Substitutions in a minibinder against a putative aldolase

The target is a bacterial putative 4-hydroxy-4-methyl-2-oxoglutarate aldolase.

Target sequence: MDMSMHDKLVALDTCAVSDALDSLGLPGAALGLHAVAGERRLAGEAVTVDLIEADSTTTSPRHLCTAAVDASGPDKVIVVAHHGRTHVAGWGGVLSAGAVARGAEGVIVDGAVRDLDEARQFGLTLYAATAVPVTARKRIVERDWNITVEIAGVRVDPGDYVLADGSGVVFIPRDRLDEILSIAETIAAKEARMLARVRAGEPVATVMSANYETMLDREALR

Starting binder sequence: MDKGLTRAERKRERAEKKVAKYEKKYAEYEKILAENGWDPDDPDNPEAIEHQQARRIIDTYKERYL

Predicted starting complex, target first:
């Protein structure tokens, strides 16, 4: 029997995936990002963009993010490395319209974005650090796209998996996806059993005492 | 071809297909668990995990898109 890796990822929450990453000593949680438009959840494969500050000599062959938008589509998440900048937008309204037209799952920017009212009207799921009205023009340019970037301190390669929900954003290295999903699914199964017992009326202290301690280091429980 | 469907309609149609696929898989796993006398809630049994995964996928697509 065969289940899509994508469907398994979509059915997990960021907390289970974060716990799986943590169990392997891997970073992956991108802190300080939240949904600023659209739905609370998204999942897909990363299409990456790297933004840099412009000066009088800086040139770029294209308007920022446009190549990533055109390369996006169903099951794709546009991931924009804005490098924590909150004084200038790294994403705006025309790009939002483009991402929706392409059918992108959503957009993640580790910094400020603008034109949130338009993004909401278009139905784009957009994660960011904050909003700002200040244009990128003459301030921010694209260095490159479809390259390895850092998002909120997490290294993201093109094609890495992204999951986002109300708790935040996690990235999963593509070459470790099977291992991480297996661990996250086991964590989710154990939590589902505990939740079912609590919902059936068992005392929380009972449910979490026995099962929670079994999930931890046995040496500490002696 | 998906001509004339809105973004919302395409998401709903995709979700309906996913639900149908995974309800079939869910039923298959129920049969496997019953035939072997296995606990569908056993977090250490791979077949029980697959059964729970199928349920979670179904519920996710229903909640978000249907």
């Amino acid at each position: 029997m065969d289940m899509s890796m994508h469907d398994k990822l979509v059915a997990l929450d960021t907390c289970a995936v974060s716990d799986a990453l943590d169990s392997l000593g891997l970073p992956g949680a991108a802190l300080g990002l939240h949904a600023v438009a659209g739905e609370r959840r998204l999942a897909g494969e990363a299409v990456t963009v790297d933004l840099i500050e412009a000066d009088s000599t800086t040139t770029s062959p294209r308007h920022l993010c446009t190549a990533a938008v055109d390369a996006s589509g169903p099951d794709k998440v546009i991931v924009v490395a804005h490098h924590g900048r909150t004084h200038v937008a790294g994403w705006g309204g025309v790009l939002s319209a483009g991402a929706v037209a392409r059918g992108a799952e959503g957009v993640i920017v580790d910094g400020a974005v603008r034109d949130l009212d338009e993004a909401r009207q278009f139905g784009l799921t957009l994660y960011a650090a904050t909003a700002v009205p200040v244009t990128a023009r003459k301030r921010i340019v694209e260095r490159d796209w479809n390259i390895t970037v850092e998002i909120a301190g997490v290294r993201v390669d093109p094609g890495d998996y992204v999951l986002a929900d109300g708790s935040g954003v996690v990235f999963i290295p593509r070459d470790r996806l099977d291992e991480i999903l297996s661990i996250a699914e086991t964590i989710a199964a154990k939590e589902a059993r505990m939740l079912a017992r609590v919902r059936a009326g068992e005392p929380v202290a009972t449910v979490m005492s026995a099962n929670y301690e079994t999930m931890l280091d046995r040496e500490a429980l002696r | 071809m998906d001509k004339g469907l809105t973004r919302a309609e395409r998401k709903r149609e995709r979700a309906e297909k996913k639900v149908a696929k995974y309800e079939k898989k869910y039923a298959e796993y129920e049969k496997i668990l019953a035939e072997n006398g296995w606990d569908p809630d056993d977090p250490d049994n791979p077949e029980a995990i697959e059964h729970q995964q199928a349920r979670r996928i179904i519920d996710t697509y229903k909640e978000r898109y249907l």

Every structure and binding outcome here comes from computation, and none has been measured.

Design 1. T60L and Y65D alter helix 2 of the starting binder, the first parent. Thr60 rests against target Val10 and Ala11, while Tyr65 grazes target Glu39. Predicted binding is on par with the parent's, so neither substitution is kept. Leu60 holds the same two partners and Asp65 has no lasting contact, suggesting that this nonpolar patch accepts leucine as well as threonine.

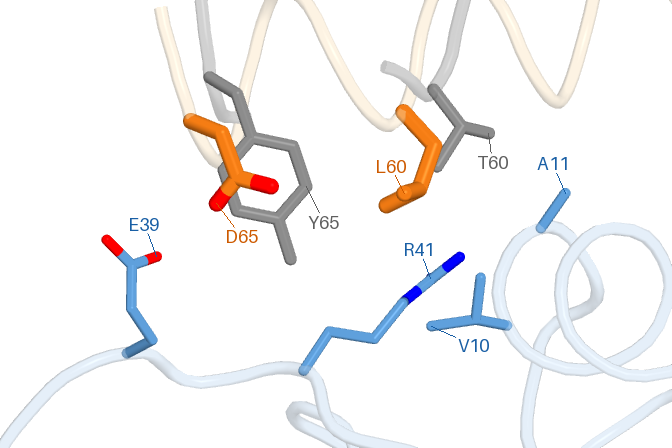
T60L and Y65D near target Val10, Ala11, Glu39 and Arg41, with old side chains gray, new ones orange and target residues blue. Dashes in these pictures mark polar contacts in a single prediction; the discussion ignores those that don't recur across predictions.

Design 2. I57M replaces a helix 2 isoleucine that lies against target Asp7 and Ala11. The modelled hold on the target is far looser, and the parent stays. No reliable bound arrangement emerges. Both side chains are hydrophobic, so the site probably depends on isoleucine's compact, branched shape, which flexible methionine lacks.

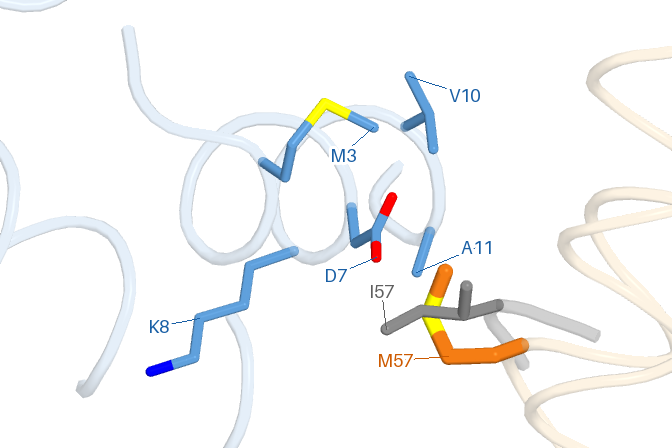
I57M with target Met3, Asp7, Lys8, Val10 and Ala11.

Design 3. K18Y and Y61K change two partners of target Asp7: Lys18 in helix 1 forms a salt bridge with it, and Tyr61 in helix 2 a hydrogen bond. The predicted consequence is greatly weakened binding, and both are dropped. The binder cannot be placed with confidence. Lysine and tyrosine apparently cannot trade places around this carboxylate, though either substitution could be responsible.

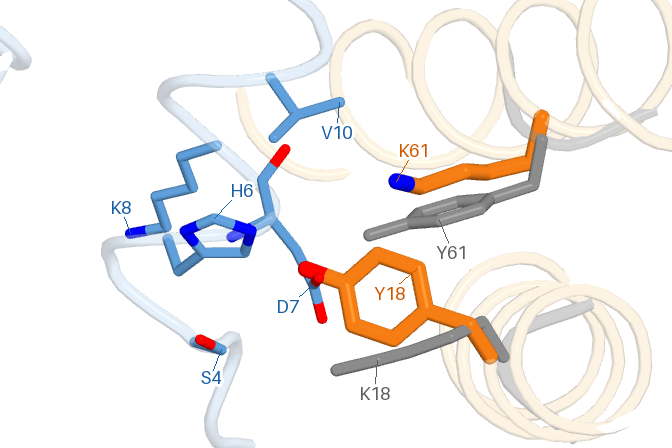
K18Y and Y61K laid onto the parent's pose, near target Ser4, His6, Asp7, Lys8 and Val10.

Design 4. R14H replaces a helix 1 arginine that forms a salt bridge with target Glu105. According to the prediction, the variant binds much like the parent, which is retained. His14 makes no stable contact, while binder Glu50 gains a salt bridge to target Lys8 and approaches the like-charged Glu185. The Arg14 bridge seems dispensable here.

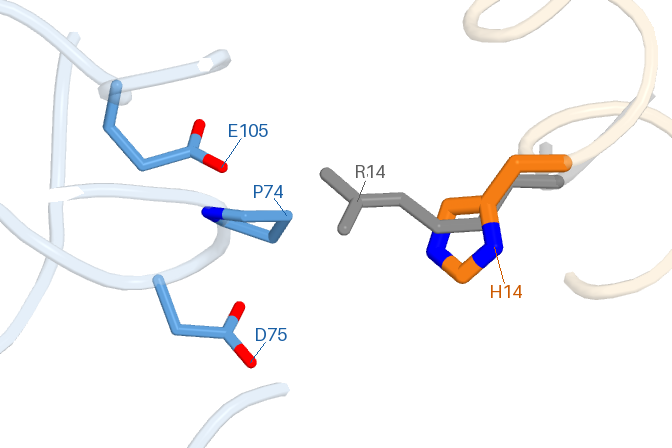
R14H beside target Pro74, Asp75 and Glu105.

Design 5. D42N changes a binder loop residue that skims target Arg193, and Y61R replaces the tyrosine hydrogen-bonded to target Asp7. This form is predicted to perform worse than the parent and is set aside. Its position on the target is uncertain. Tyr61 is the likelier loss, since both designs that put a positive charge there fare poorly, but neither changes it alone.

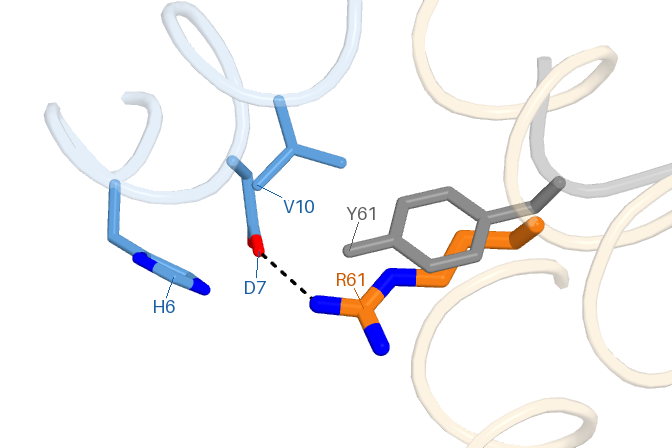
Y61R with target His6, Asp7 and Val10.

Design 6. Q53T shortens a helix 2 glutamine that contacts target Met3 and Glu185 and hydrogen-bonds to the latter. Computed binding is stronger, and this design becomes the parent. Thr53 touches both residues without the hydrogen bond. Binder Lys25 gains a salt bridge to target Asp2, and binder Ile49 reaches target Thr186. A smaller side chain may let its neighbours settle more closely.

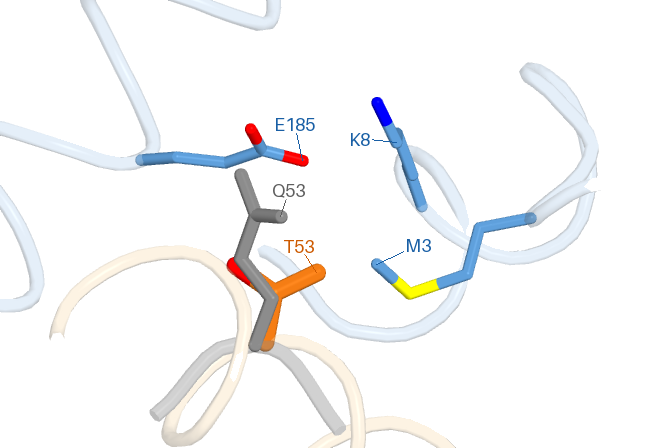
Q53T among target Met3, Lys8 and Glu185.

Design 7. Y22V and T60Y alter one residue in each binder helix. Tyr22 lies against target Met3 and Asp7 and hydrogen-bonds to Asp7 and the Ser4 backbone; Thr60 covers target Val10 and Ala11. The expected hold is about as tight as before, so the parent stands. Val22 keeps only Met3, while Tyr60 meets target Val10 and Arg41. A gain at one position could be masking a loss at the other.

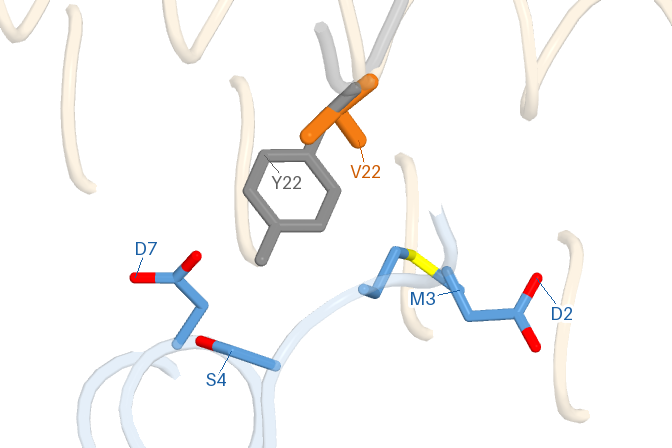
Y22V near target Asp2, Met3, Ser4 and Asp7.

Design 8. I49H replaces a helix 2 isoleucine resting on target Glu185 and Thr186. The modelled result is much weaker binding, and the substitution is discarded. His49 touches and hydrogen-bonds to Glu185 but leaves Thr186, and binder Lys25 loses its contacts with target Asp2 and Met3. A polar ring may seat the binder differently, at a cost the hydrogen bond does not repay.

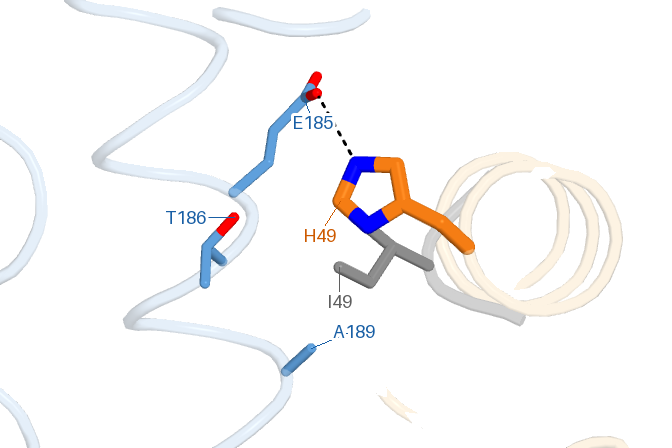
I49H with target Glu185, Thr186 and Ala189.

Design 9. I49T changes the same isoleucine, and R64K replaces a helix 2 arginine that only brushes target Val10, Arg40, Arg41 and Glu105. The prediction has this variant binding worse than the parent, so neither is kept. Thr49 merely grazes target Ala189, and Lys64 lies against target Glu39. A polar residue at position 49 is again a plausible cause, though its effect is not isolated.

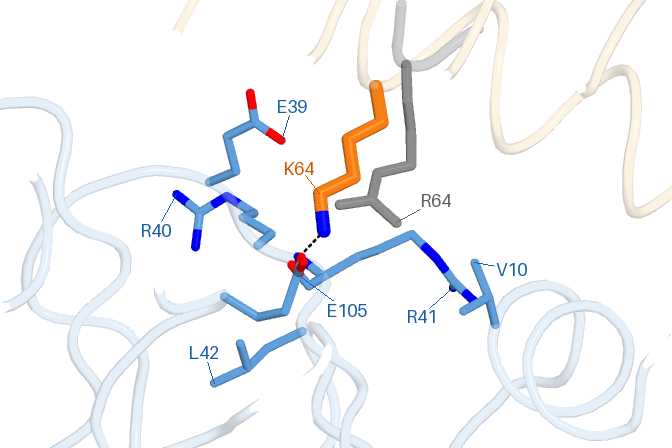
R64K near target Val10, Glu39, Arg40, Arg41 and Glu105.

Design 10. D41L replaces a binder loop aspartate in faint contact with target Arg193. This form is expected to perform about as well as the parent and is not adopted. Leu41 hydrogen-bonds to Arg193 through its backbone, which needs no particular side chain and may explain the tolerance.

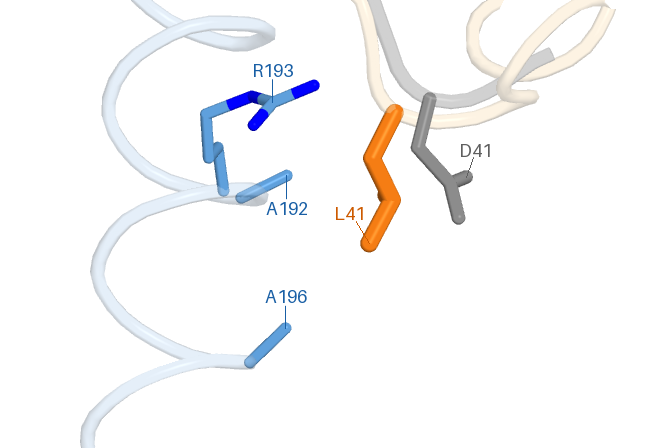
D41L beside target Ala192, Arg193 and Ala196.

Design 11. R7Y and R64M replace two lightly engaged binder arginines: Arg7 in helix 1 skims target Val100, and Arg64 skims target Val10, Arg40, Arg41 and Glu105. Predicted binding is stronger, and both join Q53T in the new parent. Tyr7 nestles against target Val100, Gly103, Gly123 and Leu124 and hydrogen-bonds to the Ala104 backbone. Met64 rests on Val10 and Arg41. Added packing and less positive charge near the target's arginines could both contribute.

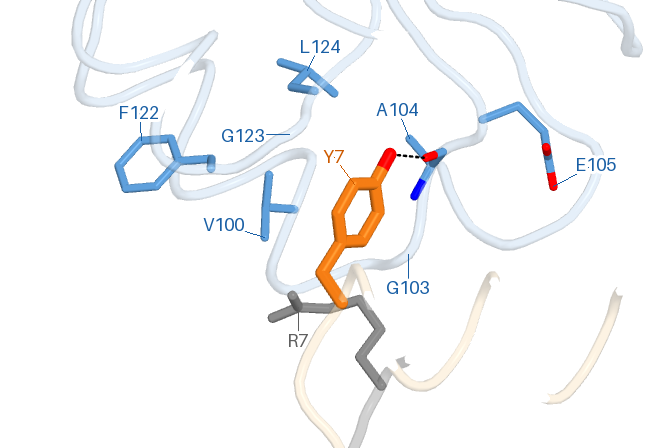
R7Y with target Val100, Gly103, Ala104, Gly123 and Leu124.

Design 12. M64R restores arginine where binder Met64 contacts target Val10 and Arg41. The computed hold is looser, so methionine stays. Arg64 touches Arg41 and hydrogen-bonds to its backbone but no longer packs against Val10. This isolates a benefit of Met64, probably because an uncharged, nonpolar chain suits a site bordered by arginines.

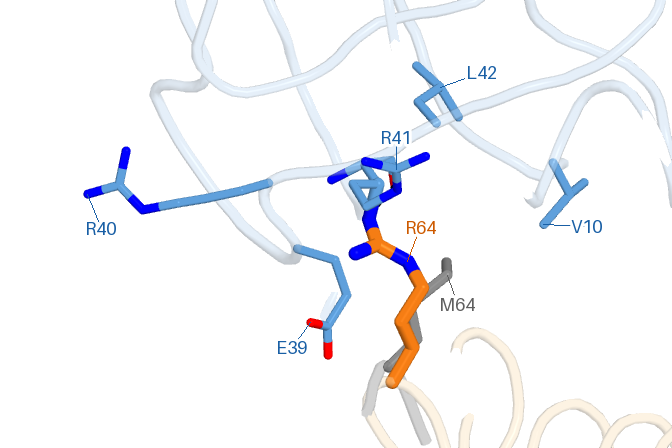
M64R near target Val10, Glu39, Arg40 and Arg41.

Design 13. K25M and E50K change two binder residues touching target Met3. Lys25 in helix 1 also hydrogen-bonds to the backbone of target Asp2, while Glu50 in helix 2 forms a salt bridge with target Lys8 but sits near Glu185. The predicted consequence is strengthened binding, making this the parent. Met25 lies against Asp2 and Met3, Lys50 keeps Met3, and binder Ile49 eases away from target Glu185 and Thr186. Nonpolar packing or relief of repulsion from Glu185 could account for the gain.

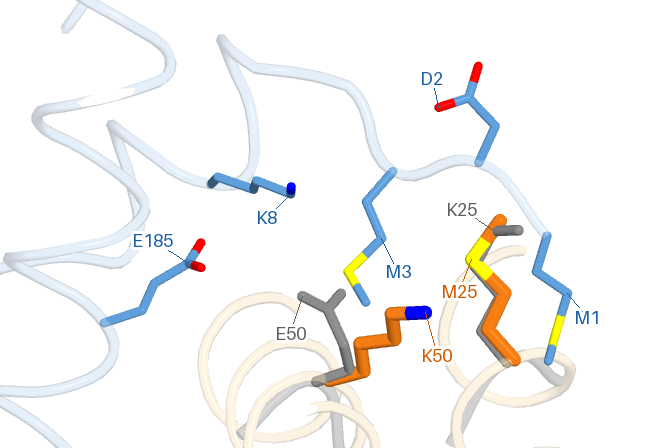
K25M and E50K with target Met1, Asp2, Met3, Lys8 and Glu185.

Design 14. K11F and P43Q alter the binder's helix 1 and loop. Lys11 forms a salt bridge with target Glu105 and hydrogen-bonds to the Gly103 backbone; Pro43 sits against target Ala189, Lys190 and Arg193. According to the prediction, the variant binds worse than the parent, which remains. Phe11 contacts target Arg40 and Glu105 without those polar bonds, and Gln43 loses Ala189. Either loss could explain the decline.

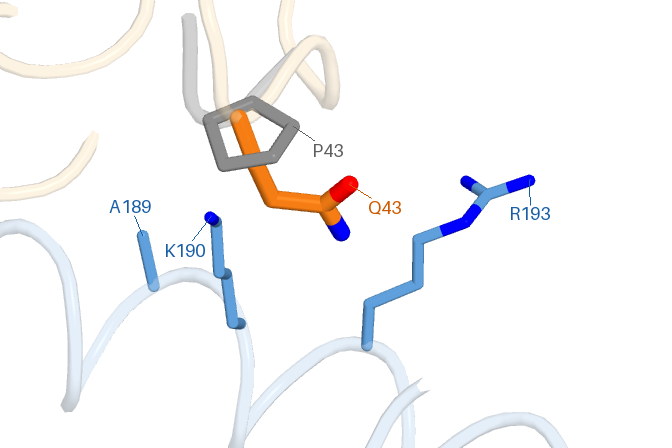
P43Q beside target Ala189, Lys190 and Arg193.

Design 15. P43D replaces the same proline, and I49W enlarges an isoleucine that now only grazes target Glu185, Thr186 and Ala189. This form is predicted to perform worse than the parent and is dropped. Asp43 forms a salt bridge with target Arg193 but leaves Ala189 and Lys190, while Trp49 packs against the residues Ile49 grazed. Losing proline's fit and rigidity may outweigh these gains, or tryptophan may be too bulky.

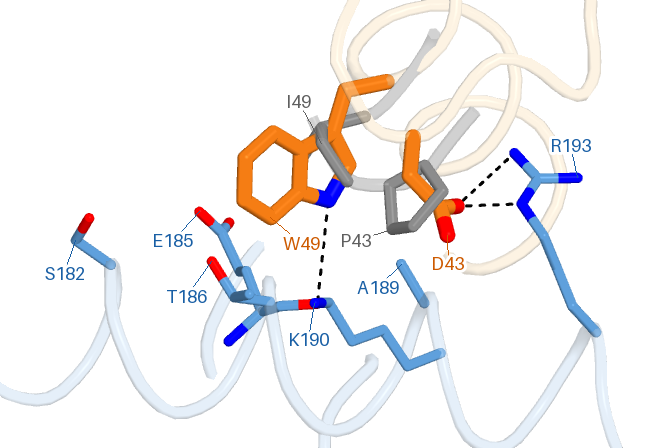
P43D and I49W with target Glu185, Thr186, Ala189, Lys190 and Arg193.

Design 16. M64L replaces the methionine that contacts target Val10, Arg40 and Arg41 and whose backbone hydrogen-bonds to Arg40. Modelled binding is on par with the parent's, and Met64 is retained. Leu64 still lies against both arginines but lacks the Val10 contact and the hydrogen bond, suggesting that nonpolar character matters more than either.

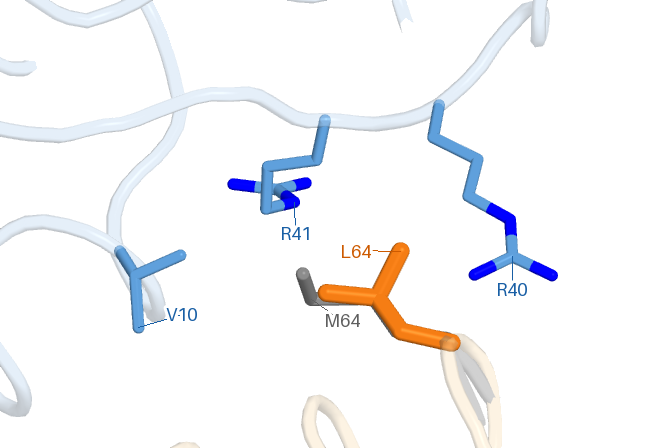
M64L near target Val10, Arg40 and Arg41.

Design 13 is the best overall, carrying R7Y, K25M, E50K, Q53T and R64M. It is predicted to bind far better than the start, with a confidently modelled interface.

Its sequence: MDKGLTYAERKRERAEKKVAKYEKMYAEYEKILAENGWDPDDPDNPEAIKHQTARRIIDTYKEMYL

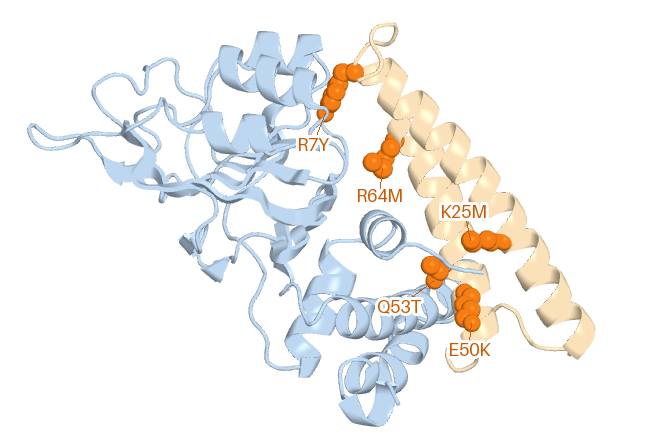
The whole final complex, with the target pale blue, the binder pale orange and side chains that differ from the start as orange spheres.

The predictions favor a binder centred on the target's Met3, Asp7, Val10 and Ala11. Branched, hydrophobic Ile57 sits against this stretch, while binder Lys18, Tyr22 and Tyr61 surround Asp7 with a positive charge and hydrogen bonds, although Tyr22 can be exchanged when T60Y accompanies it. Around target Met3, they favor a small threonine at binder position 53 and, tested only as a pair, Met25 and Lys50.

Toward the edges, they favor a nonpolar methionine or leucine at binder position 64, beside target Arg40 and Arg41, and isoleucine at 49, whose light final contacts do not explain its earlier sensitivity. Binder Tyr7 against target Val100 and Leu124, Lys11 beside target Glu105, and Pro43 against target Ala189, Lys190 and Arg193 also look useful, on the evidence of paired substitutions only.

The predictions argue against methionine at binder position 57, histidine at 49 and arginine at 64, and less directly against a positive residue at 61 or a polar one at 43. An added hydrogen bond or salt bridge is a poor guide by itself, since several designs gain one and are still predicted to bind more weakly.